The target is a DUF4241 domain-containing protein from Fusobacterium.

Target sequence: MEFITKLKLEDKVVVTDPCYCYEPQRGIVLLNIQAGEYKCCVIYNKENRVKEAIILHESLSIYEQEGYLWLQDGFIYVDAAIAGVINYSLHEEMRRCKNRNEKKWEDKYYREICELFSQDTDAICFRENSFITSTGWGDGRYEVYVTKNNNKILGIKIIYDEDEEEFEDDWEDEEEY

Starting minibinder: RLEVVPVDADDPDNPDVESLHLANKLRQLRLPDGRWSNRQRDPTFSERDGVEYVEYDGVLYLIRFV

Here is the predicted structure of the unmutated complex.
Amino acid sequence: MEFITKLKLEDKVVVTDPCYCYEPQRGIVLLNIQAGEYKCCVIYNKENRVKEAIILHESLSIYEQEGYLWLQDGFIYVDAAIAGVINYSLHEEMRRCKNRNEKKWEDKYYREICELFSQDTDAICFRENSFITSTGWGDGRYEVYVTKNNNKILGIKIIYDEDEEEFEDDWEDEEEY
Amino acid sequence: RLEVVPVDADDPDNPDVESLHLANKLRQLRLPDGRWSNRQRDPTFSERDGVEYVEYDGVLYLIRFV
Repeated sequence: MEFITKLKLEDKVVVTDPCYCYEPQRGIVLLNIQAGEYKCCVIYNKENRVKEAIILHESLSIYEQEGYLWLQDGFIYVDAAIAGVINYSLHEEMRRCKNRNEKKWEDKYYREICELFSQDTDAICFRENSFITSTGWGDGRYEVYVTKNNNKILGIKIIYDEDEEEFEDDWEDEEEY
Repeated sequence: RLEVVPVDADDPDNPDVESLHLANKLRQLRLPDGRWSNRQRDPTFSERDGVEYVEYDGVLYLIRFV
């Protein structure tokens, strides 16, 4: 597990592909977040790909997170090979800019994110209001888990890599040429 | 560092946002041994005369490593 950044979360966030924030069916809204400071971490698989994104309230231990009760709270659909946890205020600003065809969407949000992730970047804090990561193996449907105390979410987890893969590589379908 | 350039690009040194988007996807599909993962059926890879290409969303790109 690698610590990436601290992030202040609002009590409402969106988990989604940020390049498609204007398509609400791709993401989920998480309510009743314990607002405050969070530790944003990634777990890498054996190929040095992001396997999990984990966001834990500062009161929780990143070393004991496997022992917490994690419950699935939906899934997301990714088409830009990136995903994140985005404070509701930033998500709605980006969605508004896109829906109104403002240059800020293309020039500041979409392009800036794509530039960062085109260059050996696995995880960032974006605009001090989101934690965005590569999804390891690219596009897909990914499950979101939360851990709660007293009906407040204190942890969010996005799982990008399944626990197992087939013995054959994805390119076992090997039509060379 | 991986880049993609549309084969008919007027300014290959100034990537458009779609090229940046695709470069990130390819970086994730690149295996440590230099092969391309086929976990996803898109994009589609090819090679001619030692040059690697990728087709995505109806556009053909050449692949560069910088």

All structures and outcomes here are computed rather than measured, with each predicted complex scored at its interface.

The first mutant carries R1→V and L20→A and is inferior by the score to the starting template. Binder position 1, on the first strand, only grazes the target either way. On the helix, L20 lies against target R111, C114 and E115, whereas alanine no longer reaches R111. The backbone hydrogen bond from binder P15 to R111 also disappears, so the smaller side chain probably leaves this patch poorly covered.

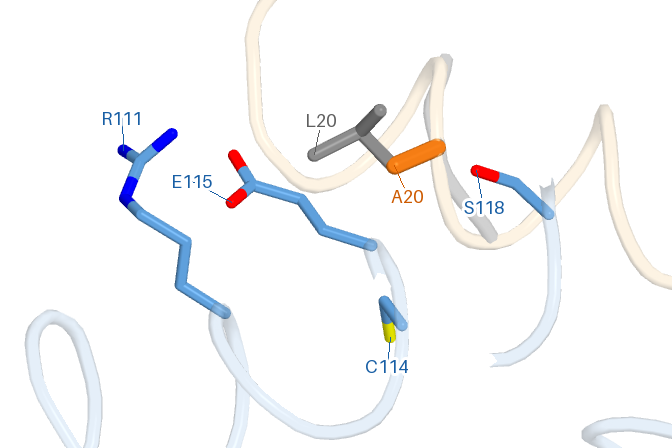
L20→A beside target R111, C114, E115 and S118, with the old side chain gray, the new one orange and target residues blue. Dashes in these pictures mark polar contacts in a single prediction; a bond that most other predictions lack is treated as absent in the text.

Combining R27→D in the helix with the loop swaps W36→I and S37→Q is far inferior by the score. Binder R27 hydrogen-bonds to the backbone of target F117 and T121 and forms a salt bridge with D122, while neither loop residue has a steady partner. The mutant cannot be placed reliably, plausibly because aspartate brings a negative charge toward target D120 and D122.

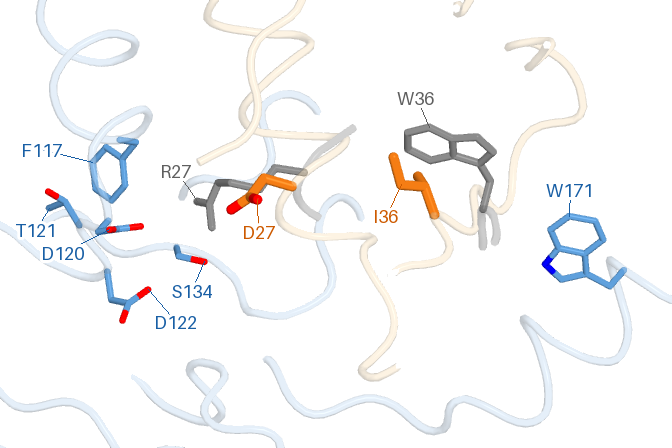
R27→D and W36→I, with target F117, D120, T121, D122 and W171.

With H21→Y in the helix and N38→R in a loop, the design is superior by the score. Like histidine, tyrosine touches target Y20 and A80 and hydrogen-bonds to the D79 backbone. It trades a hydrogen bond with Y110 for one with Y20, and its larger ring rests against Y110 and C114. Binder position 38 moves from target W171 to E174. Fuller aromatic packing may explain the gain, though neither swap is tested alone. Both enter the template.

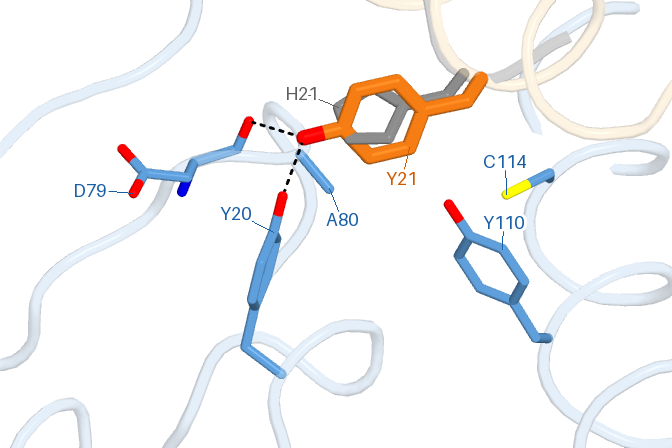
H21→Y among target Y20, D79, A80, Y110 and C114.

Against this new template, Y21→R with Q40→N is inferior by the score. Arginine preserves the hydrogen bonds to target Y20 and D79 but gives up the packing against Y110 and C114. In the binder loop, N40 gains a hydrogen bond to the target D139 backbone. The result suggests that polar contacts do not replace the ring's broad surface.

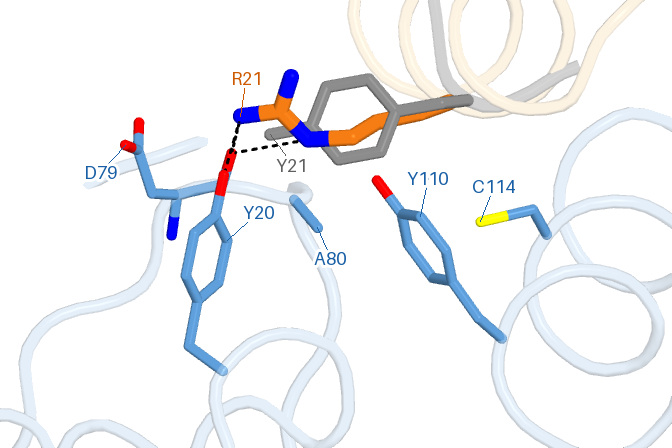
Y21→R among target Y20, D79, A80, Y110 and C114.

The helix swaps K25→R and Q28→N together prove far inferior by the score. Binder R25 retains lysine's salt bridge to target D139 and its bond to the D79 backbone. Binder Q28 hydrogen-bonds to the backbone of target A81, T135, G136 and G138, and the shorter asparagine exchanges these bonds for one to S134. The cost could lie in that exchange, in the bulkier arginine or in their combination.

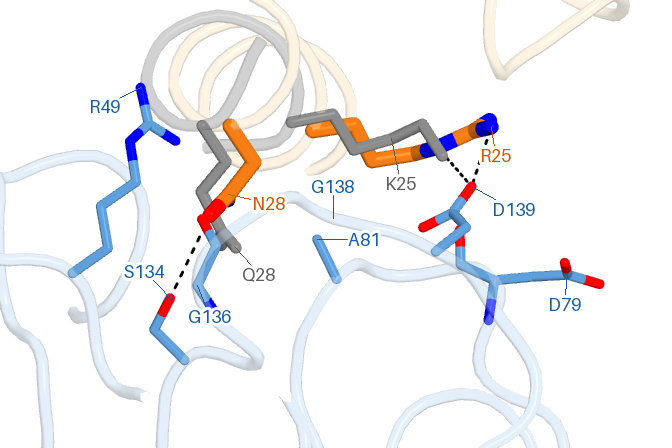
Q28→N and K25→R, with target D79, A81, S134, G136, G138 and D139.

A mutant bearing R27→L, R35→W and R38→K is also far inferior by the score, and its position on the target is uncertain. Leucine cannot reproduce the salt bridges from binder R27 to target D120 and D122. That seems a greater loss than the loop changes, since in the template R35 has no steady contact and R38 simply rests against target E174.

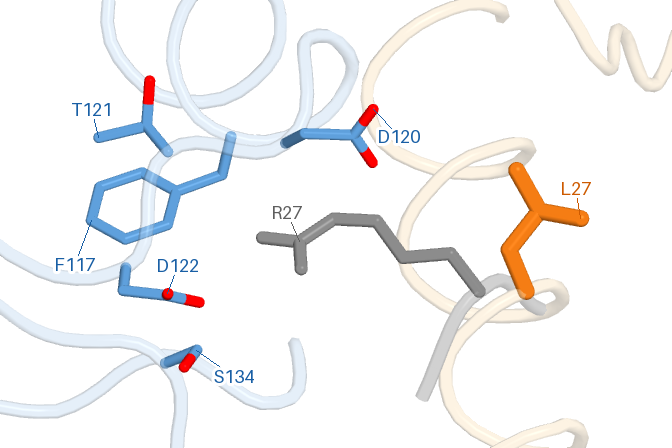
R27→L laid onto the template's pose, near target F117, D120, T121 and D122.

Pairing N24→T with L31→I gives a design that is inferior by the score. On the binder helix, N24 hydrogen-bonds to the backbone of target A80. Threonine still touches F117 but bonds to the backbone of C114 and S118 instead, and binder Q28 loses a hydrogen bond to target T135. Loop position 31 has no steady contact before or after, which points tentatively to the redirected bonds.

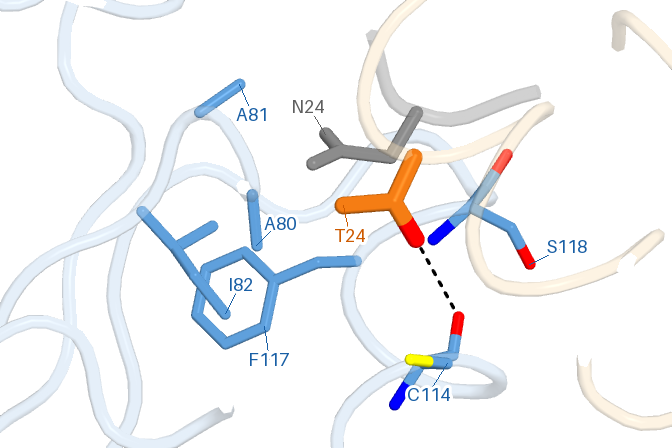
N24→T beside target A80, C114, F117 and S118.

By the score, L2→Y with R27→H is far inferior, and the prediction settles on no dependable arrangement. Binder L2, on the first strand, merely brushes target S118. The likelier problem is histidine, which is shorter than arginine and usually neutral, making it a poor partner for target D120 and D122.

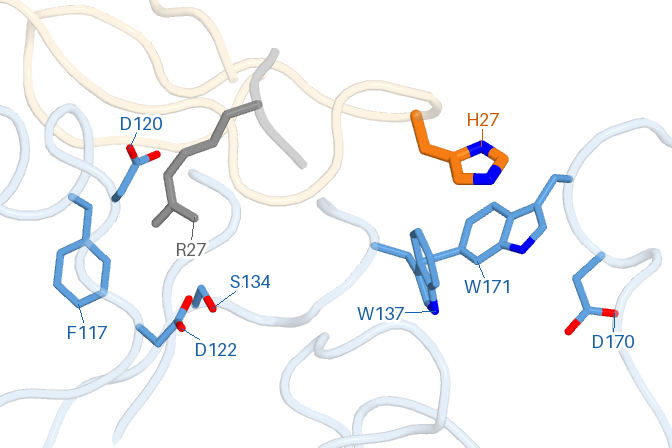
R27→H laid onto the template's pose, near target F117, D120 and D122.

The mutant with L20→Y and R27→T likewise comes out far inferior by the score. No trustworthy complex is available, so any explanation rests on the template. Threonine lacks the reach and charge that binder R27 offers the target aspartates, while tyrosine may crowd the surface of target C114, E115 and S118 where leucine sits.

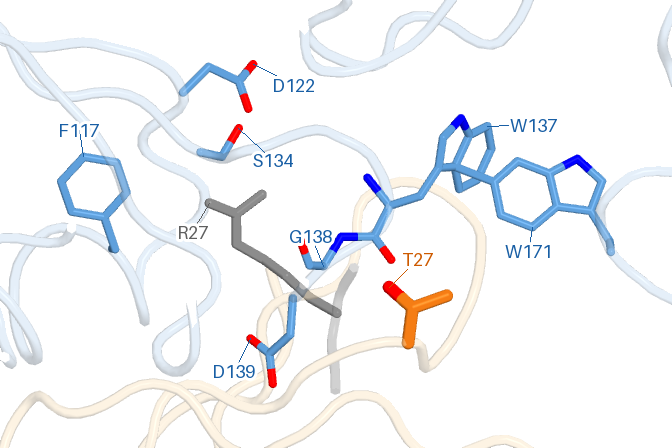
R27→T laid onto the template's pose, near target F117, D122 and S134.

Introducing Q28→R and Q40→R leaves the design inferior by the score. Binder R28 gains a salt bridge to target D122 but abandons glutamine's hydrogen bonds to A81, T135, G136 and G138. Binder R40 touches target W137 and bonds to the D139 backbone. Even on this acidic surface, an added charge pair apparently fails to compensate for leaving the target loop around G136.

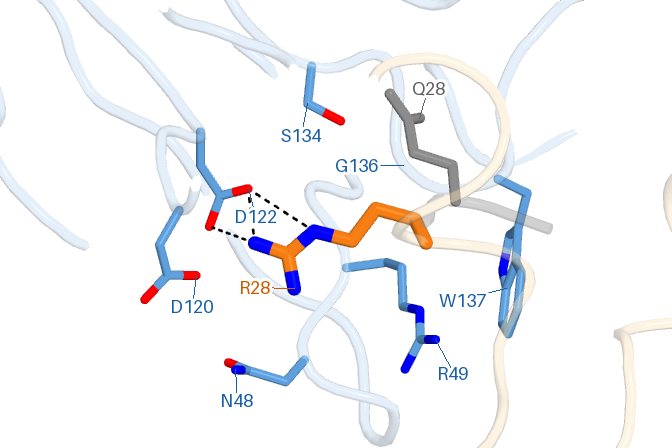
Q28→R with target R49, D122, S134, G136 and W137.

Three aromatic swaps, P15→Y, V17→Y and L20→W, yield a mutant far inferior by the score. In the template, the backbone of loop residue P15 bonds to target R111, while V17 and L20 lie along the target helix from Y110 to S118. Large rings may not fit between the helices, although the mutant's placement is too uncertain to confirm this.

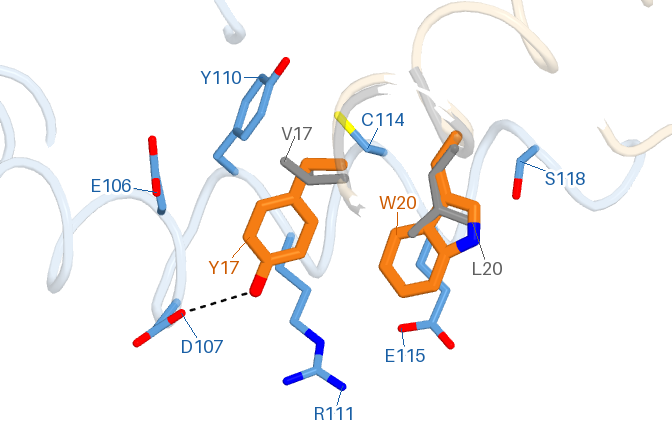
V17→Y and L20→W along target Y110, R111, C114, E115 and S118.

The combination L20→H, Y21→D and L31→F is far inferior by the score as well, with no reliable docking geometry. Aspartate removes the ring that meets target Y20, Y110 and C114 and would put a negative charge near D79. Histidine makes binder position 20 more polar. Either could matter, and the loop swap cannot be judged separately.

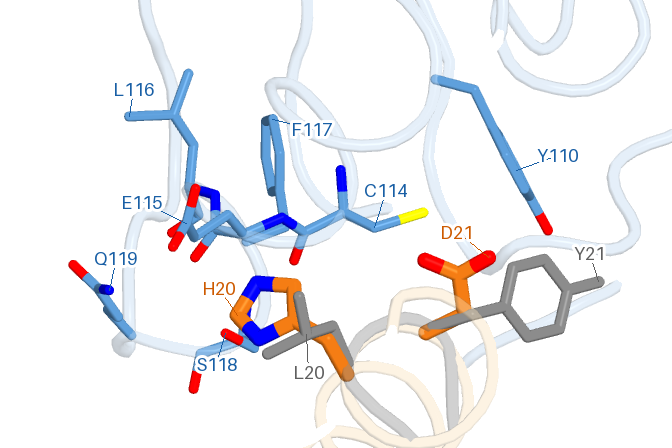
Y21→D and L20→H laid onto the template's pose, near target Y110, C114, E115 and S118.

When N24→Y, R27→H and R39→Y are made together, the result is far inferior by the score. Binder Y24 keeps the bond to target A80 and spreads over I82, C114, F117 and S118, but the binder shifts and its Y21 loses the hydrogen bond to target Y20. Binder H27 has none of arginine's salt bridges, and loop residue Y39 only skims target D139. The extra packing seems insufficient to offset the lost polar contacts.

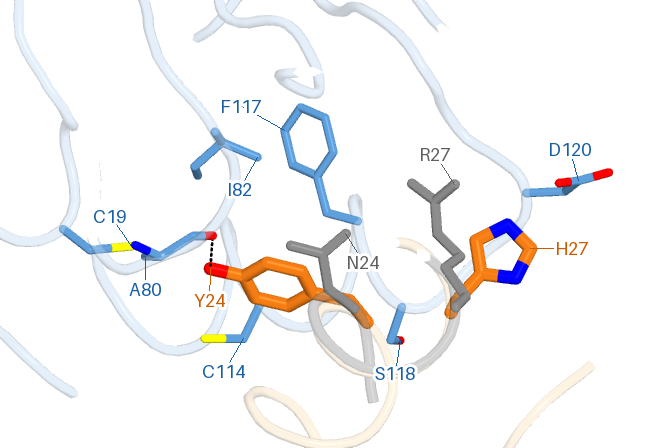
N24→Y and R27→H, with target A80, I82, C114, F117, S118 and D120.

A mutant carrying Q28→N, E47→K and L60→D is superior by the score. Binder N28 keeps its backbone bond to target R49, now also packs against that residue, and hydrogen-bonds to S134 and the G136 backbone. Binder S37 and Q40 gain contacts with target W137 and G138, respectively. Positions 47 and 60, on the second and fourth strands, have no steady target contact, so contacts do not explain their contribution. Since Q28→N fares poorly alongside K25→R, its effect may depend on the accompanying swaps. All three join the template.

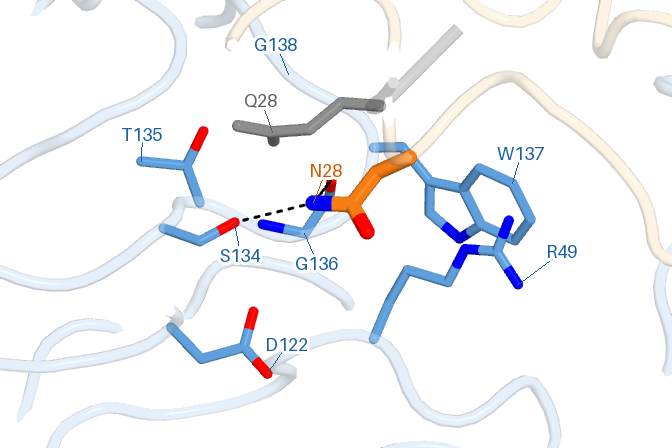
Q28→N beside target R49, S134, T135, G136 and G138.

On this template, the loop swaps W36→M and Q40→L are far inferior by the score. Binder Q40 hydrogen-bonds to the backbone of target W137 and D139, whereas leucine, lacking a polar group, makes no lasting contact. Methionine gives up only a glancing touch with target Y177. Binder N28 also loses its bond to target G136, suggesting that the mutant fits this whole target loop less well.

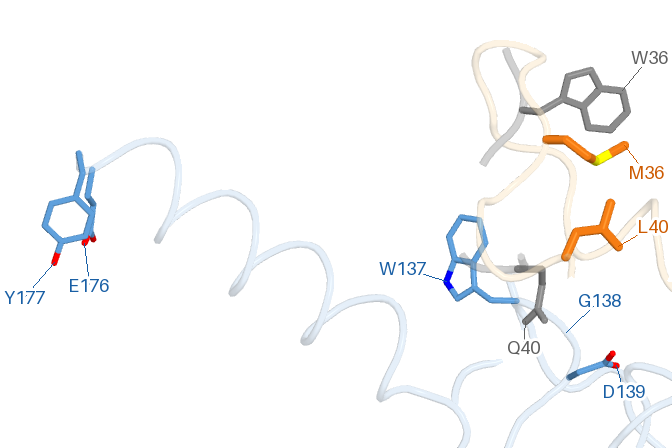
Q40→L and W36→M, with target W137, G138, D139 and Y177.

Making L31→F with F45→L produces a mutant inferior by the score. Both leucine and phenylalanine at binder position 31 lie against target W137, and strand position 45 has no steady contact either way. The hydrogen bond from binder N28 to target G136 is lost, but the contacts at the swapped sites offer no clear explanation.

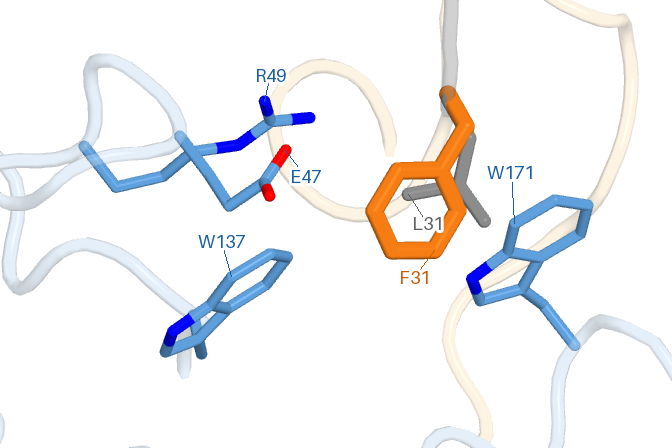
L31→F near target E47, R49, W137 and W171.

The best design overall carries H21→Y, Q28→N, N38→R, E47→K and L60→D. It is far superior to the start by the score, and its interface is predicted with confidence.

Final sequence: RLEVVPVDADDPDNPDVESLYLANKLRNLRLPDGRWSRRQRDPTFSKRDGVEYVEYDGVDYLIRFV

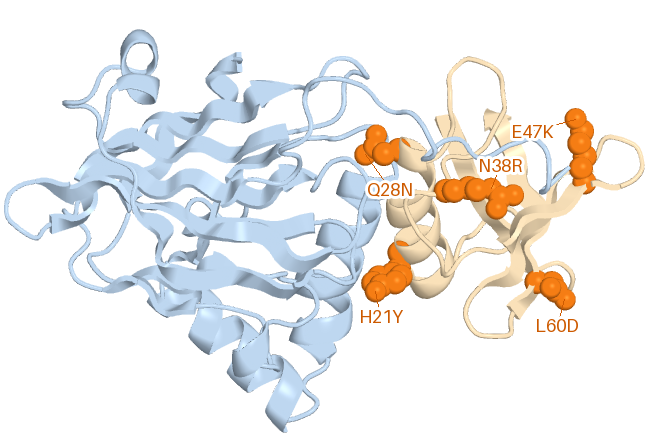
The final complex, with the target pale blue, the binder pale orange and side chains that differ from the start as orange spheres.

The predictions favor a binder whose helix carries most of the interface, although each preference is inferred from swaps made in groups. Moderate aliphatic side chains at binder positions 17 and 20 suit the target helix around R111 and C114, and tyrosine at 21 combines packing with hydrogen bonds near target Y20 and Y110. Amides suit positions 24 and 28, where they reach the target backbone at A80 and around G136. Binder K25 pairs with target D139, and binder R27 meets the acidic patch at target D120 and D122. Beyond the helix, the predictions favor a hydrogen-bonding glutamine at 40 and leucine at 31, both beside target W137.

The clearest thing to avoid is replacing binder R27, since every mutant lacking it is far inferior by the score. The predictions also disfavor charged residues at 21, alanine at 20, several bulky rings across 15 to 20, arginine at 28 and a nonpolar side chain at 40.